Client: The target is an HPt domain-containing protein from Paracoccaceae: MNDLSPRGAVLADHPLAPAERLFRKLAGERLDILSTAWVRLESGRQVPEALVEIRSVAHKIAGTAASLGHSALGWHATEVERLCDEGSGRQELQRALRPLISGLADLVED

The starting antibody Fv, numbered sequentially along each chain, is: VH: QVQLVQSGAEVKKPGASVKVSCKAFGYTFTDFIMHWVRQAPGQGLEWVGWINLSSGATNYAQKFQGRVTMTRDTSISTAYMELSRLRSDDTAVYYCARLLIILSDGDIWGQGTMVTVSS VL: DIQMTQSPSSVSASVGDRVTIACRASESVGFLFNWYQQRPGKAPQLLIYAIDNLQSGVPSRFSGSGSGTDFTLTINSLQPEDFATYYCQQSTFRSGTFGGGTKLEIK

Computed backbone of the complex, before any changes:
């Protein structure tokens, strides 16, 4: 039942199809949040707020992505969340954010 | 030195297609999203779309849906934009660009490719 | 889609003048707001990112300000090389929407 294709295509009548469609629709908003947070890290402006937002977005993706057929994205989000919890430096966090951002970008609807 | 080098100018008739190339030098090609932006003579900048160079996924401006195709060949570090069913109002300079999401590297723009569509 | 409304569309000014260019977004863009400079015959160049951060190599006579939906580019003590066209841009992964441009011409 929870076996969604990793290619992102979900049959219209699959029980998780509505949740997977919502996950894809949220990708744009989550990219905006992560992009804003990235800029805050780069400029040194509002860094505590940026870290809270990054962790929050990463946590939500890590909790849902694999069951919706986005396992690689879930893995990247888990790594970002771990680095936030460990208090890792800006460069290491930005390096981990890159594949998360790239994977979210792939989900942005035309 | 990081740069994007585009293919040369093109002259086309209405109804034809054009394919512009953009070759990357001096950085890992697949680390970035590549944008395409055009500018008609005397006009402003118009976003055409992007391609994720790692995955090949694309996102096109609604105006170009159905007429534009963006691809890449990672083995030669080259991105492509193909625009079909050309009209005279497609006459423009077409830029490839790595626009800022990774601020430490800044923006990188190609030199532009003039595409002229005339009867 | 976010609309970026830029004003004025052109301005005539002299070397040494102070010029202000405005841009309004149809909805809040947070810090995802940039300014570009384009000289005739050249590709655009990033001038200011994240509202008010000067790109490396940009002279301090340029400054950006604003928040929410209303943003301003200011050029103090214009130099001959500043006569160009300026574009505001919101920068999301969903699109890279540009304003209509402001052409800064020598008076």
């Amino acid at each position: 039942m929870n076996d969604l294709s990793p290619r992102g295509a979900v049959l219209a009548d699959h029980p998780l199809a509505p949740a997977e469609r919502l996950f894809r629709k949220l990708a744009g908003e989550r990219l905006d949040i992560l992009s804003t947070a990235w800029v805050r890290l780069e400029s040194g402006r509002q860094v505590p707020e940026a870290l809270v937002e990054i962790r929050s977005v990463a946590h939500k993706i890590a909790g849902t992505a694999a069951s919706l057929g986005h396992s690689a994205l879930g893995w990247h989000a888990t790594e970002v969340e771990r680095l936030c919890d460990e208090g890792s430096g800006r460069q290491e966090l930005q390096r981990a954010l890159r594949p998360l951002i790239s994977g979210l970008a792939d989900l942005v609807e035309d | 030195q990081v740069q994007l080098v585009q293919s040369g100018a093109e002259v086309k008739k209405p109804g034809a297609s054009v394919k512009v190339s953009c070759k990357a030098f001096g950085y890992t090609f697949t680390d970035f999203i590549m944008h395409w932006v055009r500018q008609a003579p005397g006009q402003g900048l118009e976003w055409v779309g992007w391609i994720n160079l790692s995955s090949g996924a694309t996102n096109y401006a609604q105006k170009f849906q159905g007429r534009v195709t963006m691809t890449r060949d990672t083995s030669i570090s080259t991105a492509y934009m193909e625009l079909s069913r050309l009209r005279s109002d497609d006459t423009a300079v077409y830029y490839c660009a790595r626009l800022l999401i990774i601020l430490s590297d800044g923006d990188i723009w190609g030199q532009g490719t003039m595409v002229t569509v005339s009867s | 889609d976010i609309q970026m409304t830029q004003s004025p569309s052109s301005v005539s000014a002299s070397v040494g003048d102070r010029v202000t260019i405005a841009c309004r977004a149809s909805e809040s863009v947070g810090f995802l707001f940039n300014w570009y400079q384009q000289r005739p015959g050249k590709a655009p160049q990033l001038l200011i990112y994240a509202i008010d951060n000067l790109q490396s190599g940009v002279p301090s006579r340029f400054s950006g300000s604003g928040s929410g939906t209303d943003f301003t580019l200011t050029i103090n003590s214009l130099q001959p090389e500043d006569f160009a066209t300026y574009y505001c841009q919101q920068s999301t992964f969903r699109s890279g929407t540009f304003g209509g441009g402001t052409k800064l011409e020598i008076k």

Consultant: All structures and binding changes here are predicted, not measured.

Client: The first trial pairs heavy-chain I33L and S55T. Ile33 grazes target Ala105, and Ser55 hydrogen-bonds to target Asp106. Is this a stronger or weaker candidate?

Consultant: Far weaker, the prediction suggests, so the starting design stays. No reliable binding arrangement emerges, leaving neither mutation individually to blame.

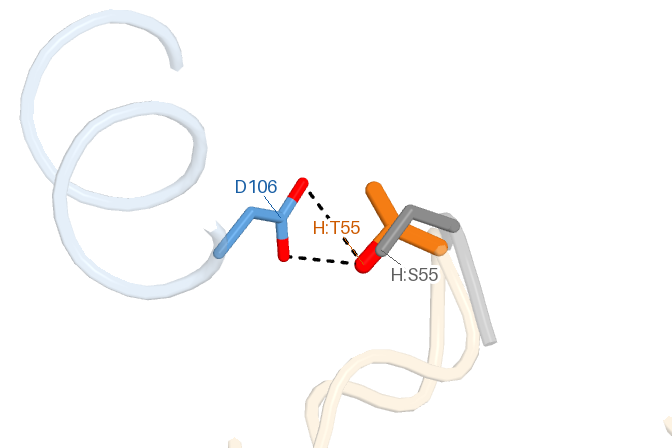
Heavy-chain S55T beside target Asp106, with the old side chain gray, the new orange and target residues blue. In every panel, a dashed line is a polar contact in that particular model; only those that persist from model to model count as bonds in the text.

Client: How do heavy-chain A57K and light-chain N53I affect recognition? Ala57 rests against target Asp106, and Asn53 brushes target Ser43 and Arg45.

Consultant: Predicted recognition improves, and both carry forward. Lys57 still meets Asp106, while Ile53 settles against Ser43. A positive charge near the aspartate may help, as may the added packing, but their effects are inseparable here.

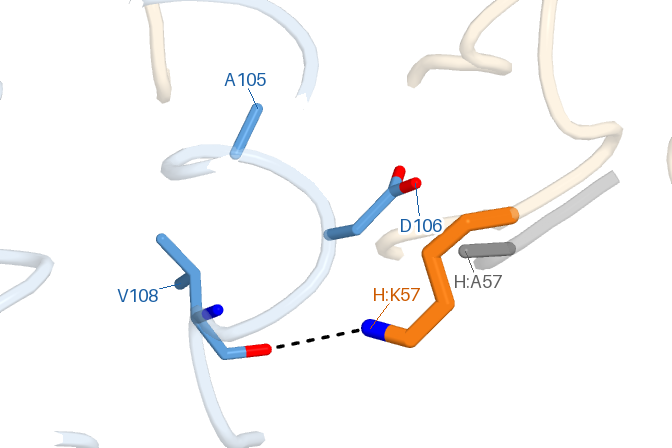
Heavy-chain A57K with target Ala105, Asp106 and Val108.

Client: Are heavy-chain I101T and I102P favourable or unfavourable? Position 101 has no lasting target contact, and Ile102 skims target Glu42.

Consultant: Neither; they look neutral in the prediction and are dropped. Thr101 stays uninvolved, and Pro102 lies against target Ser35, apparently without net benefit.

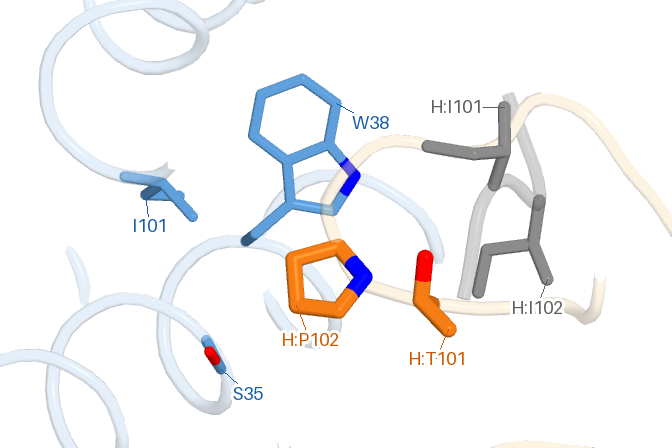
Heavy-chain I102P and I101T with target Ser35, Trp38 and Ile101, the old binder overlaid on the new pose.

Client: Do light-chain L32H, A50I and T92S enhance binding? Leu32 contacts target Ser35, Ala50 grazes target Val39 and Arg45, and Thr92 brushes target Asp32.

Consultant: No, predicted binding falls sharply. Ile50 meets Val39, but His32 only skims Asp32 and Ser35, and Ser92 holds no contact. Despite some new packing elsewhere, light-chain Arg94 loses its salt bridge to Asp32, and heavy-chain Trp50 and light-chain Ile53 lose their packing. Those losses probably outweigh the gains.

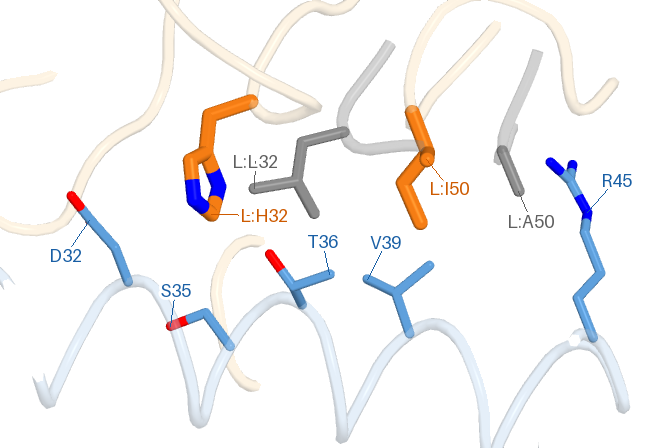
Light-chain L32H and A50I with target Asp32, Ser35 and Val39.

Client: Would heavy-chain K57Y and I102H with light-chain F93D hurt binding? Lys57 meets target Asp106, Ile102 grazes target Glu42, and Phe93 covers target Leu31, Ser35 and Ile101.

Consultant: Yes, they are predicted to hurt badly, leaving no dependable complex. Putting a charged aspartate against leucine and isoleucine is plausibly costly, though the other mutations may contribute.

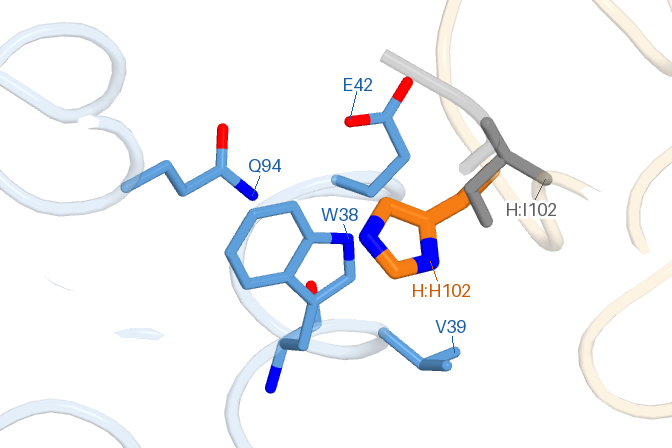
Heavy-chain I102H overlaid on the earlier pose, with target Trp38, Val39 and Glu42.

Client: Would heavy-chain N52R with light-chain F31W and Y49K make a stronger or weaker candidate? Asn52 hydrogen-bonds to target Ser102 and Asp106, Phe31 contacts target Arg45 and Gln46, and framework Tyr49 meets target Glu42.

Consultant: Much weaker, by prediction. The antibody cannot be placed with confidence. Arginine may be too long to reproduce asparagine's hydrogen bonds, but that mutation is not isolated.

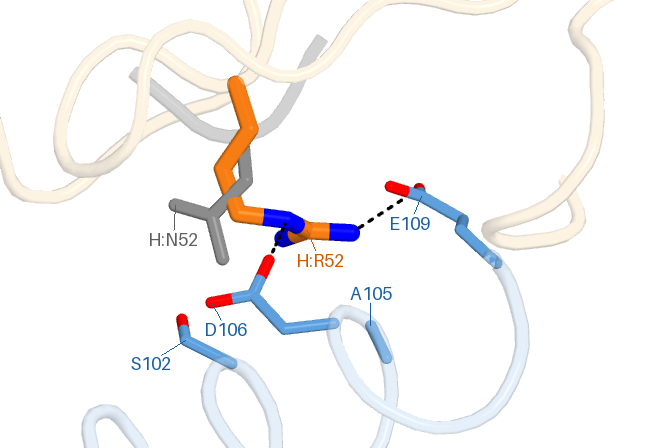
Heavy-chain N52R with target Ser102, Ala105 and Asp106.

Client: What happens to recognition with heavy-chain N52G and light-chain T92H? Asn52 makes those same hydrogen bonds, and Thr92 lightly touches target Asp32.

Consultant: Computed recognition suffers greatly, with no trustworthy structure. Both Asn52 replacements remove its amide, which hints that it matters, although each comes with other mutations.

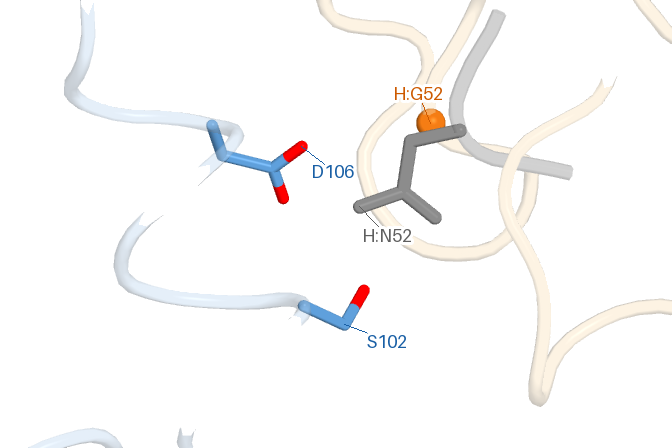
Heavy-chain N52G with target Ser102 and Asp106.

Client: Are heavy-chain I33F, L53P and L103S favourable or unfavourable? Ile33 grazes target Ala105, Leu53 has no regular partner, and Leu103 leans on target Trp38 and Arg98.

Consultant: Favourable, as modelled, making this the best design so far. Phe33 in CDR-H1 spans target Ser102 and Ala105, Pro53 remains uninvolved, and Ser103 just brushes target Glu42. Heavy-chain Ser54 gains a hydrogen bond to Ser102, and light-chain Arg94 reaches target Leu31. The aromatic ring may cover the helix better, and proline may shape CDR-H2, but neither can take sole credit.

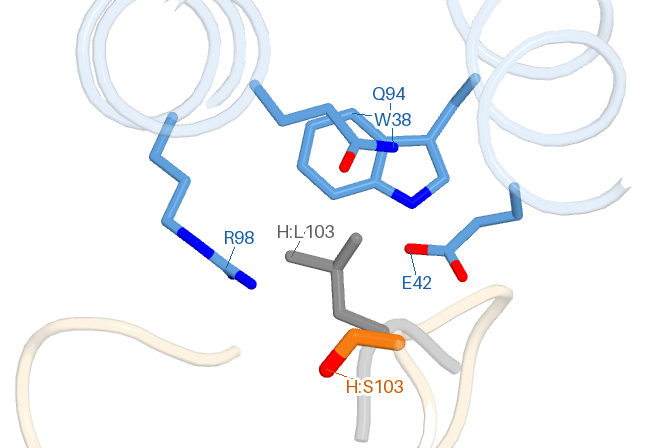
Heavy-chain L103S with target Trp38, Glu42 and Arg98.

Client: Does heavy-chain S103N with light-chain I53R and F93W enhance binding? Ser103 skims target Glu42, and Ile53 meets target Ser43. Phe93 now contacts target Leu34, Ser35, Trp38 and Ile101, with a backbone hydrogen bond to Ser35.

Consultant: Yes, predicted binding improves, and all three join the best design so far. Trp93 covers target Gly28, Leu31, Asp32 and Val108 and hydrogen-bonds to Asp32, though light-chain Leu32 and Arg94 lose some packing. Arg53 bonds to the Ser43 backbone but sits near the like charge of target Arg45. Asn103 grazes target Trp38 and Arg98. Tryptophan's broad ring and NH donor plausibly suit its partly greasy, partly acidic patch, though this trial cannot apportion the gain.

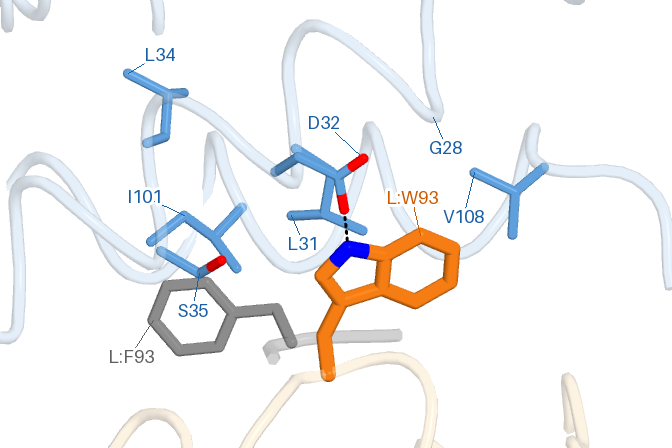
Light-chain F93W with target Gly28, Leu31, Asp32 and Val108.

Client: Would heavy-chain D31E and I101T with light-chain R53I hurt? Asp31 brushes target Arg98, position 101 lacks a stable contact, and Arg53 bonds to target Ser43.

Consultant: No, no real effect is expected, and the best design so far stands. Glu31 still brushes Arg98, Thr101 stays free, and heavy-chain Ile102 gains contact with target Ser35. Ile53 meets Ser43 without the hydrogen bond; relief of charge repulsion may offset that loss.

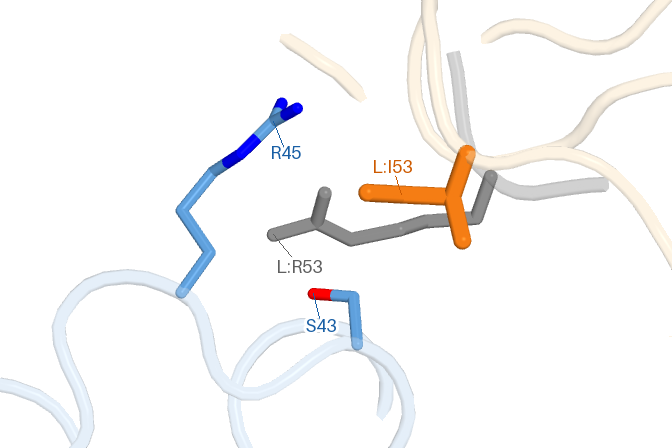
Light-chain R53I with target Ser43 and Arg45.

Client: Is heavy-chain I101T with light-chain W93V a stronger or weaker candidate? Position 101 has no steady partner, while Trp93 covers the patch around target Leu31 and Asp32.

Consultant: Far weaker, it seems from the prediction. Val93 keeps only Leu31, Thr101 grazes target Trp38, and heavy-chain Ser54 loses its hydrogen bond. Since I101T also appears in neutral variants, losing the large ring and its bond to Asp32 is the likelier cause.

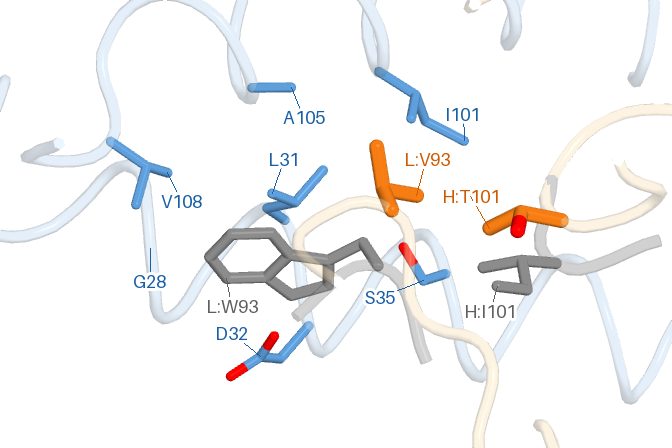
Light-chain W93V and heavy-chain I101T with target Gly28, Leu31, Asp32 and Val108.

Client: How does recognition respond to heavy-chain I101T and S104T? Position 101 holds no contact, and Ser104 skims target Trp38, Glu42 and Arg98.

Consultant: Predicted recognition suffers. Thr101 remains free, Thr104 presses on Glu42, heavy-chain Lys57 reaches target Ala105, and the heavy-chain Ile102 backbone bonds to Trp38. These added contacts do not explain the decline.

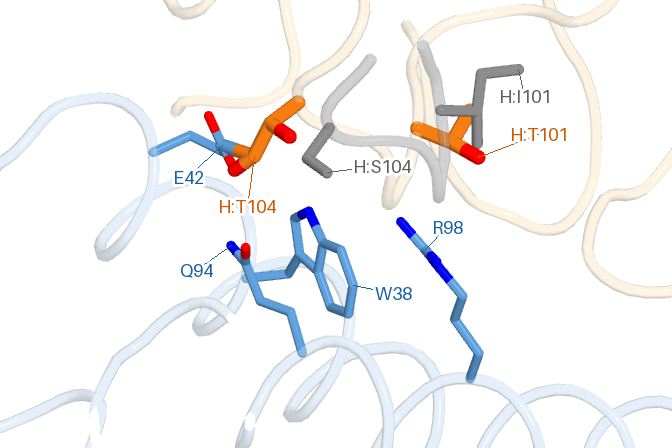
Heavy-chain S104T and I101T with target Trp38, Glu42 and Arg98.

Client: Are heavy-chain F33N and light-chain R94K favourable or unfavourable? Phe33 lies over target Ser102 and Ala105, and Arg94 forms a salt bridge with target Asp32.

Consultant: Strongly unfavourable in the prediction, with no credible complex. Asparagine lacks the ring's surface, and lysine keeps the charge but not arginine's reach or forked tip. Either could matter.

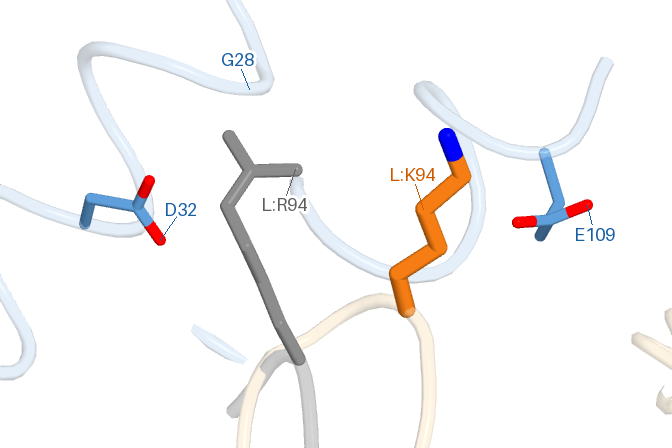
Light-chain R94K with target Gly28, Asp32 and Glu109.

Client: Do heavy-chain S55K, K57H and I102M enhance binding? Ser55 hydrogen-bonds to target Asp106. Lys57 touches that aspartate, bonds to target Val108's backbone and pairs with target Asp110. Ile102 rests on target Ile101.

Consultant: No, modelled binding drops steeply. Lys55 touches Asp106 without hydrogen bonding, His57 keeps its other contacts but loses the Asp110 salt bridge, and heavy-chain Ser54 loses its bond. Met102 adds contacts with target Trp38 and Arg98, which apparently cannot replace that polar network.

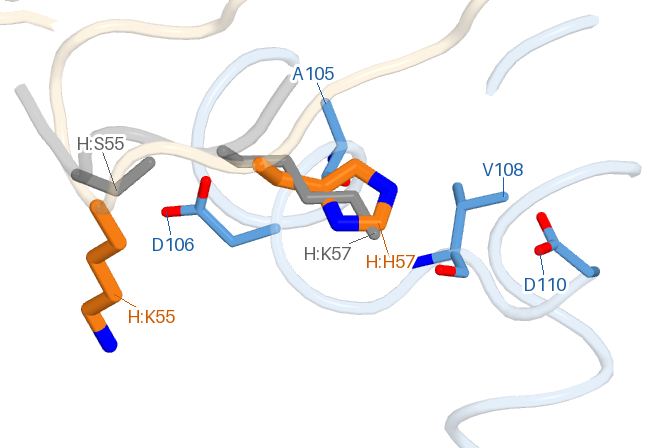
Heavy-chain K57H and S55K with target Asp106, Val108 and Asp110.

Client: Would heavy-chain I101T with light-chain R53I and W93V hurt? Position 101 is unengaged, Arg53 bonds to target Ser43, and Trp93 to target Asp32.

Consultant: Yes, a severe loss is predicted, and the binding arrangement is uncertain. The first two mutations are tolerated together alongside heavy-chain D31E, so suspicion again falls on W93V.

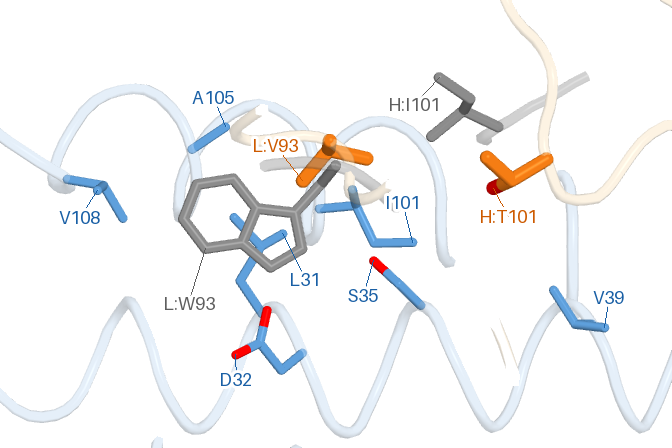
Light-chain W93V and heavy-chain I101T with target Leu31, Asp32 and Val108.

Client: Would heavy-chain F33A and light-chain R94Y give a stronger or weaker candidate? Phe33 covers target Ser102 and Ala105, and Arg94 pairs with target Asp32.

Consultant: Much weaker, as predicted, with no reliable structure to inspect. Removing the ring at 33, the charge at 94, or both could account for it.

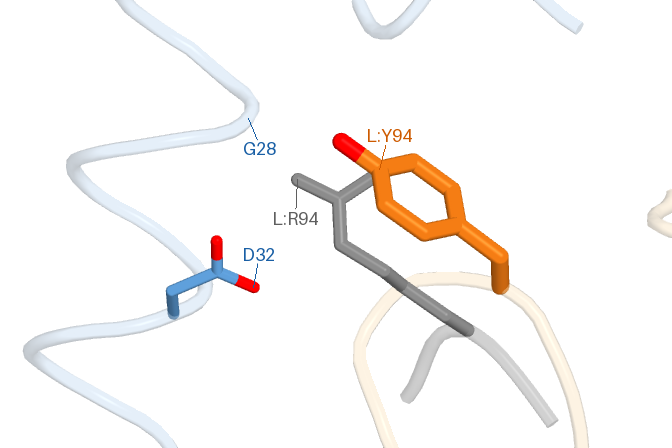
Light-chain R94Y overlaid on the earlier pose, with target Gly28 and Asp32.

Client: Which design is best overall?

Consultant: The one carrying heavy-chain I33F, L53P, A57K and L103N with light-chain N53I and F93W. It has a confidently modelled interface and is predicted to bind far better than the start: VH: QVQLVQSGAEVKKPGASVKVSCKAFGYTFTDFFMHWVRQAPGQGLEWVGWINPSSGKTNYAQKFQGRVTMTRDTSISTAYMELSRLRSDDTAVYYCARLLIINSDGDIWGQGTMVTVSS VL: DIQMTQSPSSVSASVGDRVTIACRASESVGFLFNWYQQRPGKAPQLLIYAIDRLQSGVPSRFSGSGSGTDFTLTINSLQPEDFATYYCQQSTWRSGTFGGGTKLEIK

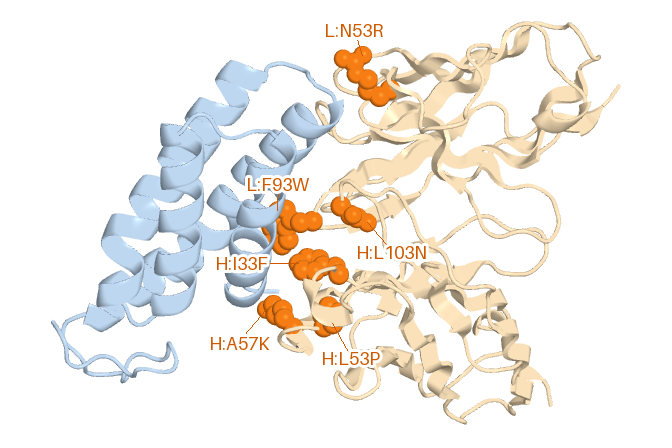
The final complex, with the target pale blue, the binder pale orange and mutated side chains as orange spheres.

Client: What does this target want from a binder?

Consultant: The predictions favour aromatic cover on its helices, with hydrogen-bond donors and positive charges facing its aspartates. On the heavy-chain side, that means a ring at 33 over target Ser102 and Ala105, compact polar Asn52, Ser54 and Ser55 bonding to target Ser102 and Asp106, and Lys57 reaching target Asp110.

On the light-chain side, they favour Trp93 and Arg94 converging on target Asp32, with the clearest evidence for tryptophan. Light-chain Phe31, Leu32 and Tyr49 supply packing around target Val39 to Arg45, and light-chain Asp52 pairs with that arginine. Light-chain 53 appears to accept isoleucine or arginine, and heavy-chain 101 isoleucine or threonine.

The predictions argue against shrinking the rings at heavy-chain 33 and light-chain 93, replacing light-chain Arg94, or trading the CDR-H2 polar network for extra packing, though all these lessons come from mutations made in combination.